# Fitting a Helical Minibinder to an SMI1/KNR4 Family Protein

A phenylalanine projects from a helix of this gammaproteobacterial SMI1/KNR4 family protein, offering a binder a broad, nonpolar ring. Around it lie further helices and loops that mix hydrophobic and charged side chains. All structures and outcomes described here came from a predictive model rather than from measurement, and real binding may differ.

Target: MPELSPDALEFLRRRVAGMFPGRRIDGKLIAENIAFGAAVLGAGHVELVDRDGWWFVASDFNWLGASRAHESEVELFEAMLPFPEQSPTGHRPEIYVTAFAETAYLRIGEVVSWQQGDAADGDLPDRGAVPPWCTTVLAFRLS

Starting design: HSKKASKEEAVKEFREANKQVYDELKKIAKQVKNDEEFKAKWEDLFLKAMRAQMDIVEKYRDVRFDD

Folding the sequences together gives this model.
Amino acid sequence: MPELSPDALEFLRRRVAGMFPGRRIDGKLIAENIAFGAAVLGAGHVELVDRDGWWFVASDFNWLGASRAHESEVELFEAMLPFPEQSPTGHRPEIYVTAFAETAYLRIGEVVSWQQGDAADGDLPDRGAVPPWCTTVLAFRLS
Amino acid sequence: HSKKASKEEAVKEFREANKQVYDELKKIAKQVKNDEEFKAKWEDLFLKAMRAQMDIVEKYRDVRFDD
């Protein structure tokens, strides 16, 4: 399998019209792709929530750590990685968040890392939006 | 039908769709003469693969992965 281009984010942003039905960025579809991938990787329960302009994909299973395809979270969100145990052309949908979201963060336990935008003070919007048993949360806002 | 059967069906269809795109890519890799041509064709095929993946997600949107 040939390696994908290291400028994957530029490629995605350039080709957005060809990716989505209706030629518009679709936050629901992005979140659904991520939830589907989490389930394929082993999550038994996945919550998909839209609230106050945010999309949340959440589970009690850290599906982001389930893959052997990458060394770090940075690669997961910035490179076109193969989807484990799938066809070599299958890919991780988390990169769509980096390509298209204005603001995005990942919560694993109590550790928060920002994938897009600046860190915020205080309680983050996943608190109160997803069930407390969801110890892994990917949150994003398109605008 | 059962949620487990639907999940297995969705995964199988996802894998099959991506295999078809990968087989096409292998044919192109044998035919192109330079890196620029390969990159352009790879990008178009990868976009096709991404769209196929999204189509499968939409098809199985109502499947619940609870167990």
């Amino acid at each position: 399998m040939p390696e994908l281009s290291p400028d994957a984010l530029e490629f995605l942003r350039r080709r957005v019209a060809g990716m989505f039905p209706g030629r518009r960025i679709d936050g629901k579809l992005i979140a659904e792709n991520i939830a589907f991938g989490a389930a394929v990787l082993g999550a038994g329960h996945v919550e998909l929530v839209d609230r106050d302009g945010w999309w949340f994909v959440a589970s009690d299973f850290n599906w982001l750590g389930a893959s052997r395809a990458h060394e770090s979270e940075v690669e997961l969100f910035e490179a076109m990685l193969p989807f484990p145990e799938q066809s070599p052309t299958g890919h991780r949908p988390e990169i769509y968040v980096t390509a298209f979201a204005e603001t995005a963060y990942l919560r694993i336990g109590e550790v928060v890392s920002w994938q897009q935008g600046d860190a915020a003070d205080g309680d983050l919007p996943d608190r109160g939006a997803v069930p407390p048993w969801c110890t892994t949360v990917l949150a994003f806002r398109l605008s | 039908h059962s949620k487990k059967a639907s999940k297995e069906e969705a995964v199988k269809e996802f894998r099959e769709a991506n295999k078809q795109v990968y087989d096409e890519l292998k044919k192109i890799a044998k035919q192109v003469k330079n890196d620029e041509e390969f990159k352009a064709k790879w990008e178009d095929l990868f976009l096709k693969a991404m769209r196929a993946q999204m189509d499968i997600v939409e098809k199985y949107r109502d499947v619940r992965f609870d167990d």

The 67-residue binder had two main helices and a C-terminal tail. Its first helix met target Phe36 and Val40, its second ran from target Phe11 past Met19 to Phe36, and its tail reached target Glu32 and Phe36. Each round introduced mutations into the best design so far and was compared with it.

## Round 1

Mutating phenylalanine 46 to methionine and methionine 54 to alanine was predicted to be harmless, without improving the design. In the second helix, binder Met46 still touched target Phe11 and Met80 but no longer His91. Binder Ala54 gave up target Phe20, Leu29 and Tyr96. The contacts did not explain why these losses cost so little.

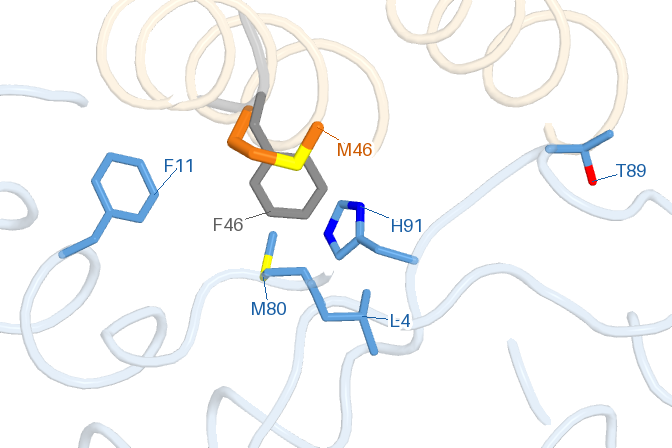
Phenylalanine 46 to methionine near target Phe11, Met80 and His91, with the old side chain gray, the new one orange and target residues blue. Dashes in these pictures mark polar contacts in a single prediction; some don't hold up in repeat predictions, and the text doesn't count them.

## Round 2

Methionine 54 to arginine, with phenylalanine 65 to tyrosine, was computed to be unfavorable, and the binder could not be placed reliably. Binder Met54 had occupied a hydrophobic patch, and Phe65 in the tail had rested on target Phe36. Since alanine had been accepted at 54, burying a charge there was a plausible cause, though the tyrosine could have contributed.

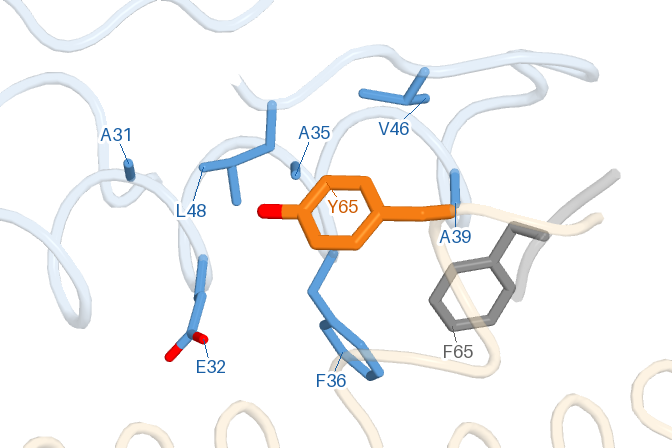
Phenylalanine 65 to tyrosine, laid onto the earlier pose, near target Ala35, Phe36 and Val46.

## Round 3

Changing lysine 39 to phenylalanine and aspartate 67 to asparagine was predicted to be tolerated, with no gain. Binder position 39, in the second helix, lost its salt bridge to target Asp7, and the ring found no lasting partner. Neither did the terminal residue, before or after. The salt bridge appeared dispensable.

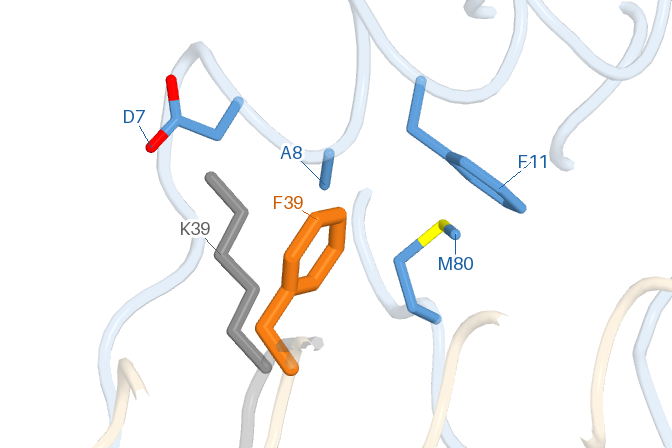
Lysine 39 to phenylalanine near target Asp7 and Phe11, with the old binder laid onto the new pose.

## Round 4

The calculation strongly disfavored tryptophan 42 to methionine combined with arginine 61 to tyrosine. No dependable binding arrangement emerged. Binder Arg61, in the tail, had paired with target Glu32, a charge interaction tyrosine cannot reproduce. Binder Trp42 had no consistent target contact, but might have supported the fold.

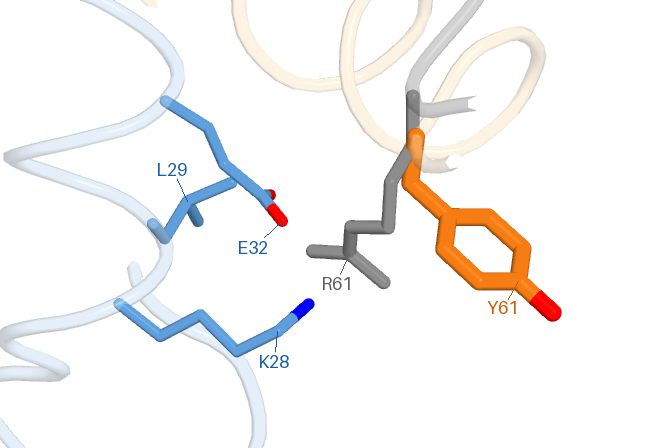
Arginine 61 to tyrosine near target Lys28, Leu29 and Glu32.

## Round 5

Alanine 10 to methionine and arginine 61 to glycine were computed to be neutral together. The binder shifted, and its Met10, in the first helix, reached target Val40 as well as Phe36. Binder Gly61 only grazed target Phe36, losing both the attraction to Glu32 and a likely repulsion from Lys28. Losing that salt bridge therefore seemed insufficient to explain round 4.

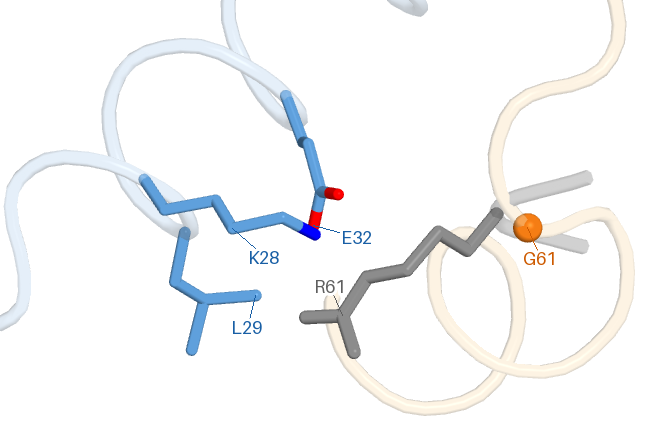
Arginine 61 to glycine near target Lys28 and Glu32.

## Round 6

Asparagine 18 to leucine, paired with lysine 39 to methionine, was predicted to be harmless but no better. Binder Asn18, in the first helix, had brushed target Gly90, whereas leucine leaned against Thr89 in a shifted pose. The bridge to target Asp7 again vanished without apparent cost.

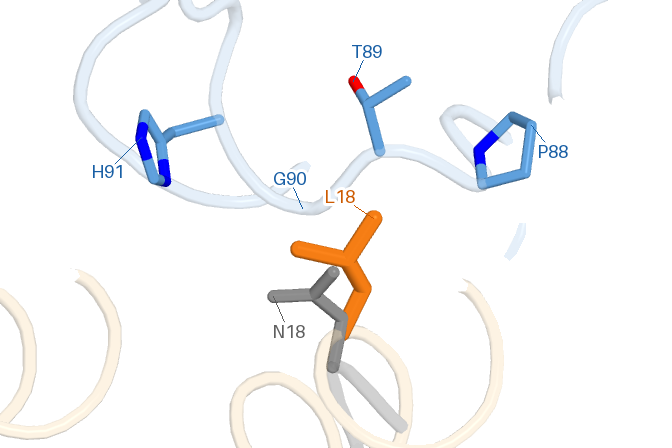
Asparagine 18 to leucine near target Thr89 and Gly90, with the old binder laid onto the new pose.

## Round 7

The calculation neither favored nor disfavored phenylalanine 14 to tyrosine with leucine 47 to phenylalanine. As the binder moved, its Tyr14 added target Val40 and Thr89 to the Phe36 contact. Binder Phe47, in the second helix, kept target Phe11, Arg15 and Met19 and added Gly18. Wider contact alone brought no advantage.

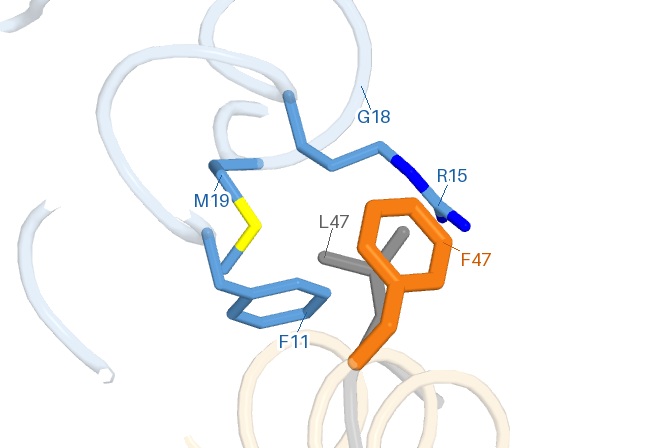
Leucine 47 to phenylalanine near target Phe11, Arg15, Gly18 and Met19.

## Round 8

Mutating phenylalanine 14 to methionine and valine 57 to lysine was computed to be neutral. In an altered pose, binder Met14 touched target Phe36, Val40 and Thr89. Binder Lys57, late in the second helix, stayed against target Asn33 and Phe36 while forming a salt bridge with Glu32. Lysine's hydrocarbon stem could evidently stand in for valine.

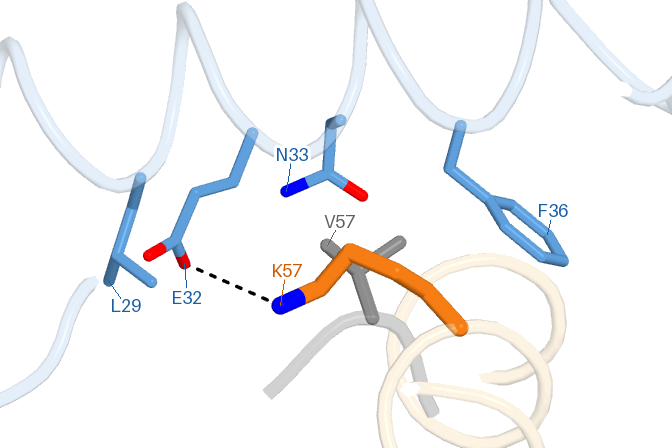
Valine 57 to lysine near target Glu32, Asn33 and Phe36.

## Round 9

Phenylalanine 46 to threonine and methionine 50 to asparagine were predicted to be tolerated, leaving the design about level. Binder Thr46 retained only target Phe11. Binder Asn50, a helical turn away, kept its neighbors and hydrogen-bonded to target Tyr96 and the backbone of Met19. Those bonds may have offset the lost hydrophobic surface.

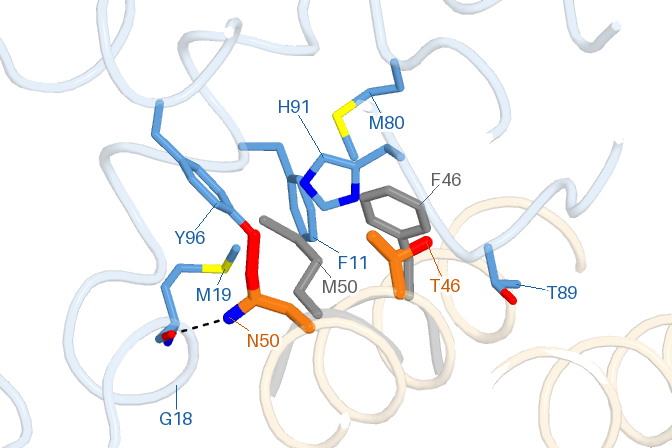
Methionine 50 to asparagine and phenylalanine 46 to threonine near target Phe11, Met19 and Tyr96.

## Round 10

Valine 11 to arginine, alongside arginine 61 to tyrosine, was predicted to be harmful. The binder's placement became uncertain. Its Val11 had lain against target Val40, a nonpolar partner poorly suited to a charge. Tyrosine 61 had now appeared in two setbacks, although never alone.

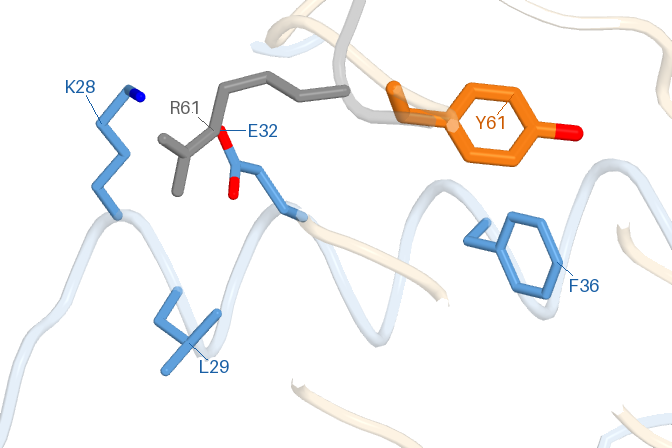
Arginine 61 to tyrosine near target Lys28, Glu32 and Phe36.

## Round 11

The calculation disfavored glutamate 43 to alanine together with glutamate 58 to glycine, and gave no trustworthy pose. Binder Glu43 had rested against target Phe11, while Glu58 only skimmed Pro21 and Leu29. Lost packing could have been responsible, as could glycine's tendency to loosen a helix.

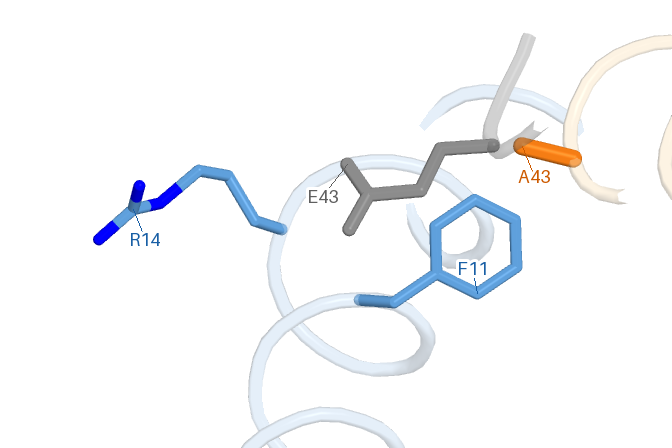
Glutamate 43 to alanine near target Phe11 and Arg14.

## Round 12

Alanine 10 to lysine with valine 57 to tyrosine was predicted to be severely damaging. Both original side chains had touched target Phe36, and the variant settled into no reliable position. Methionine at 10 and lysine at 57 had been accepted, so length alone was an unlikely cause. Charge at 10 or a rigid ring at 57 was more plausible.

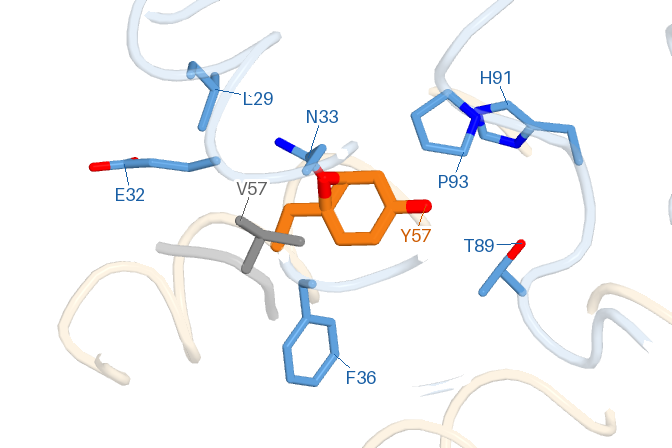
Valine 57 to tyrosine near target Glu32, Asn33 and Phe36.

## Round 13

Changing tyrosine 22 to arginine and leucine 47 to threonine was computed to be neutral. Binder position 22, in the first helix, exchanged target Thr89 for Phe83. The shorter Thr47 kept target Met19 but lost Phe11 and Arg15. The starting design remained the best design so far.

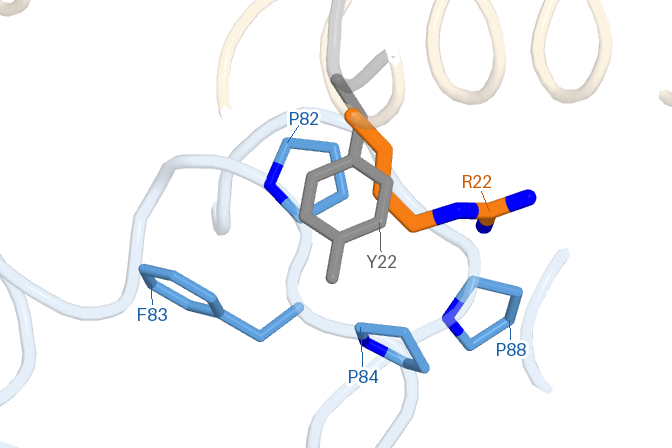
Tyrosine 22 to arginine near target Phe83 and Pro84, with the old binder laid onto the new pose.

## Round 14

Phenylalanine 14 to tyrosine and tyrosine 22 to alanine were computed to be favorable, and both were carried forward. Binder Tyr14 touched target Phe36 and Val40 and hydrogen-bonded to Asn33, including its backbone. Binder Ala22 left target Thr89 and just brushed Pro84, while binder Asn18 bonded to the Thr89 backbone. Tyr14 had brought no gain in round 7, so its value may have depended on its partner mutation.

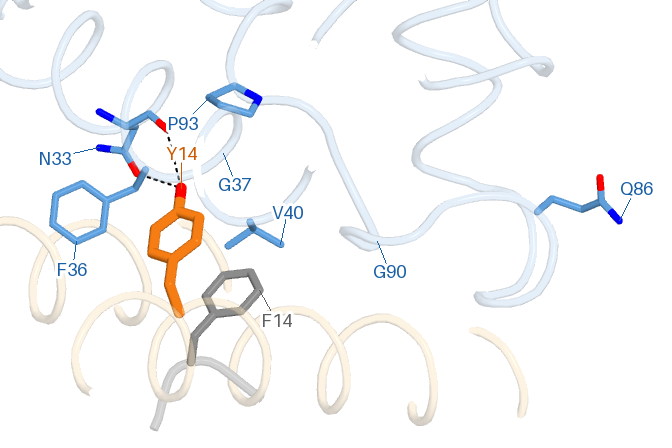
Phenylalanine 14 to tyrosine near target Asn33, Phe36 and Val40.

## Round 15

Alanine 22 to arginine, with aspartate 67 to asparagine, was disfavored by the calculation. Binder Arg22 only skirted the target loop from Glu85 to Thr89, and Asn67 stayed peripheral, near target His45. Packing was lost between binder Asn18 and target Thr89, and between binder Leu25 and Trp42 and target Leu81. Both mutations had been tolerated earlier, suggesting that the cost depended on context.

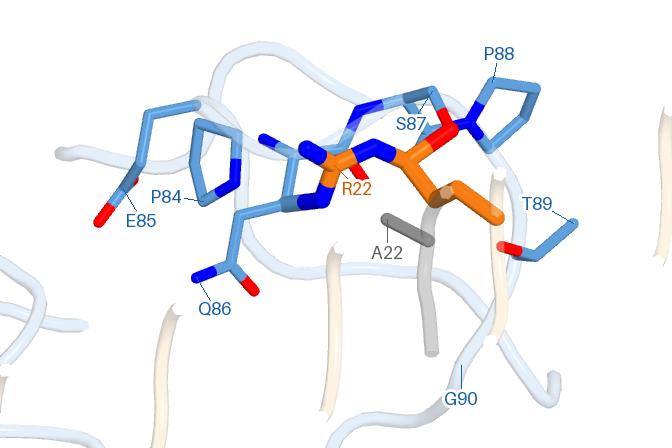
Alanine 22 to arginine near target Glu85, Ser87, Pro88 and Thr89.

## Round 16

Mutating alanine 10 to glycine and alanine 29 to lysine was predicted to be helpful, producing a new best design so far. Binder Gly10 had only glancing contact with target Phe36, and position 29, in the first helix, had no stable partner either way. Binder Trp42 moved from target Leu81 to Phe83. These contacts did not account for the gain.

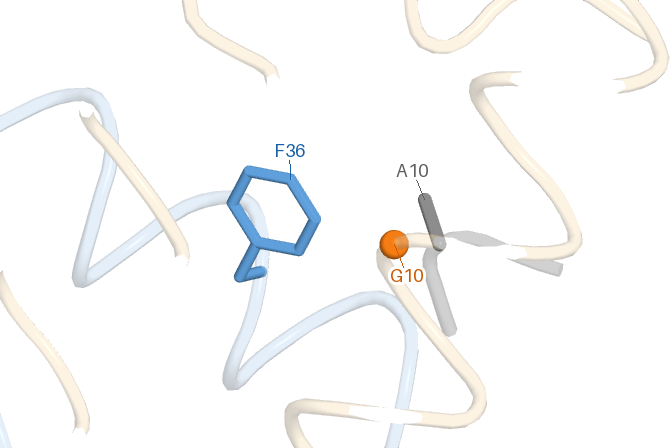
Alanine 10 to glycine beside target Phe36.

## Round 17

Tyrosine 14 to glutamate and phenylalanine 65 to asparagine were predicted to be advantageous, and both were kept. Binder Glu14 lost the bonds to target Asn33 but remained against Phe36 and Val40. Binder Asn65 left target Ala35, Phe36 and Ala39, lying against His45 and hydrogen-bonding to the Val46 backbone. Binder Ile56 now reached target Phe36, and Lys7 bonded to the backbone of Ala43 instead of Gly44. Removing two rings may have let the binder reseat.

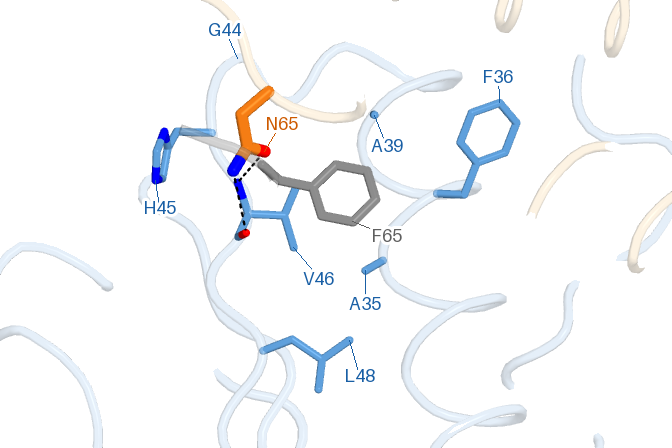
Phenylalanine 65 to asparagine near target Phe36, His45 and Val46.

## Round 18

Glutamate 43 to lysine, with asparagine 65 to phenylalanine, was computed to be strongly unfavorable. Binder Glu43 had by now formed salt bridges with target Arg14 and Arg15, which lysine traded for one with Asp7. Binder Phe65 regained its hydrophobic contacts, while binder Arg64 lost target Ala35 and Phe36. Earlier designs had accommodated Phe65, making the charge reversal the likelier cause, though it was not isolated.

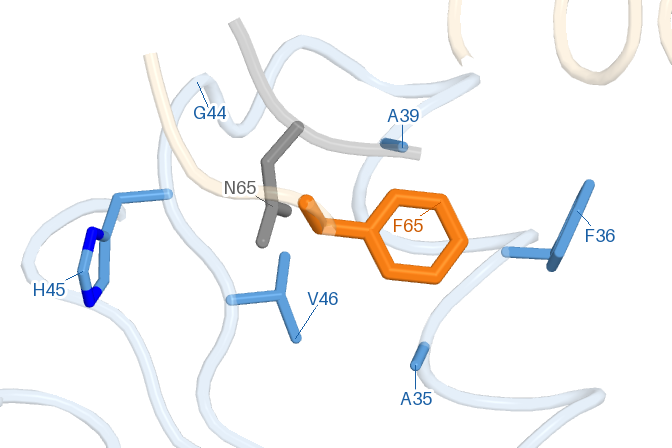
Asparagine 65 to phenylalanine near target Ala35, Phe36, Ala39 and Val46.

## What the target wants from a binder

The round 17 design was the best overall, predicted to be far more favorable than the start and to have a confidently placed interface. It carried the new residues Gly10, Glu14, Ala22, Lys29 and Asn65.

Final design: HSKKASKEEGVKEEREANKQVADELKKIKKQVKNDEEFKAKWEDLFLKAMRAQMDIVEKYRDVRNDD

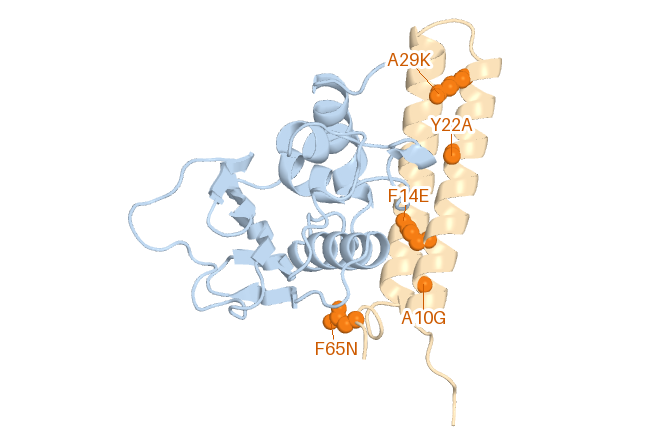
The final complex, with the target pale blue, the binder pale orange and side chains that differ from the start as orange spheres.

The predictions favored a largely hydrophobic second helix. Binder Trp42, Phe46, Leu47, Met50 and Met54 covered the surface running from target Phe11 through Met19 to Leu29 and Tyr96, although positions 46, 47, 50 and 54 accepted smaller residues. Beside them, an acidic side chain at binder position 43 matched target Arg14 and Arg15.

Around target Phe36 and Val40, the predictions favored nonpolar contact from binder Val11, Ile56, Val57 and the stem of Glu14. The best combination also had small residues at binder positions 10 and 22, and a polar residue at 65 bonding to the target backbone.

The predictions argued against arginine at binder positions 11 and 54, lysine at 10, tyrosine at 57 and 61, and loss of the acid at 43. Because mutations always came in pairs, each of these preferences remained an inference.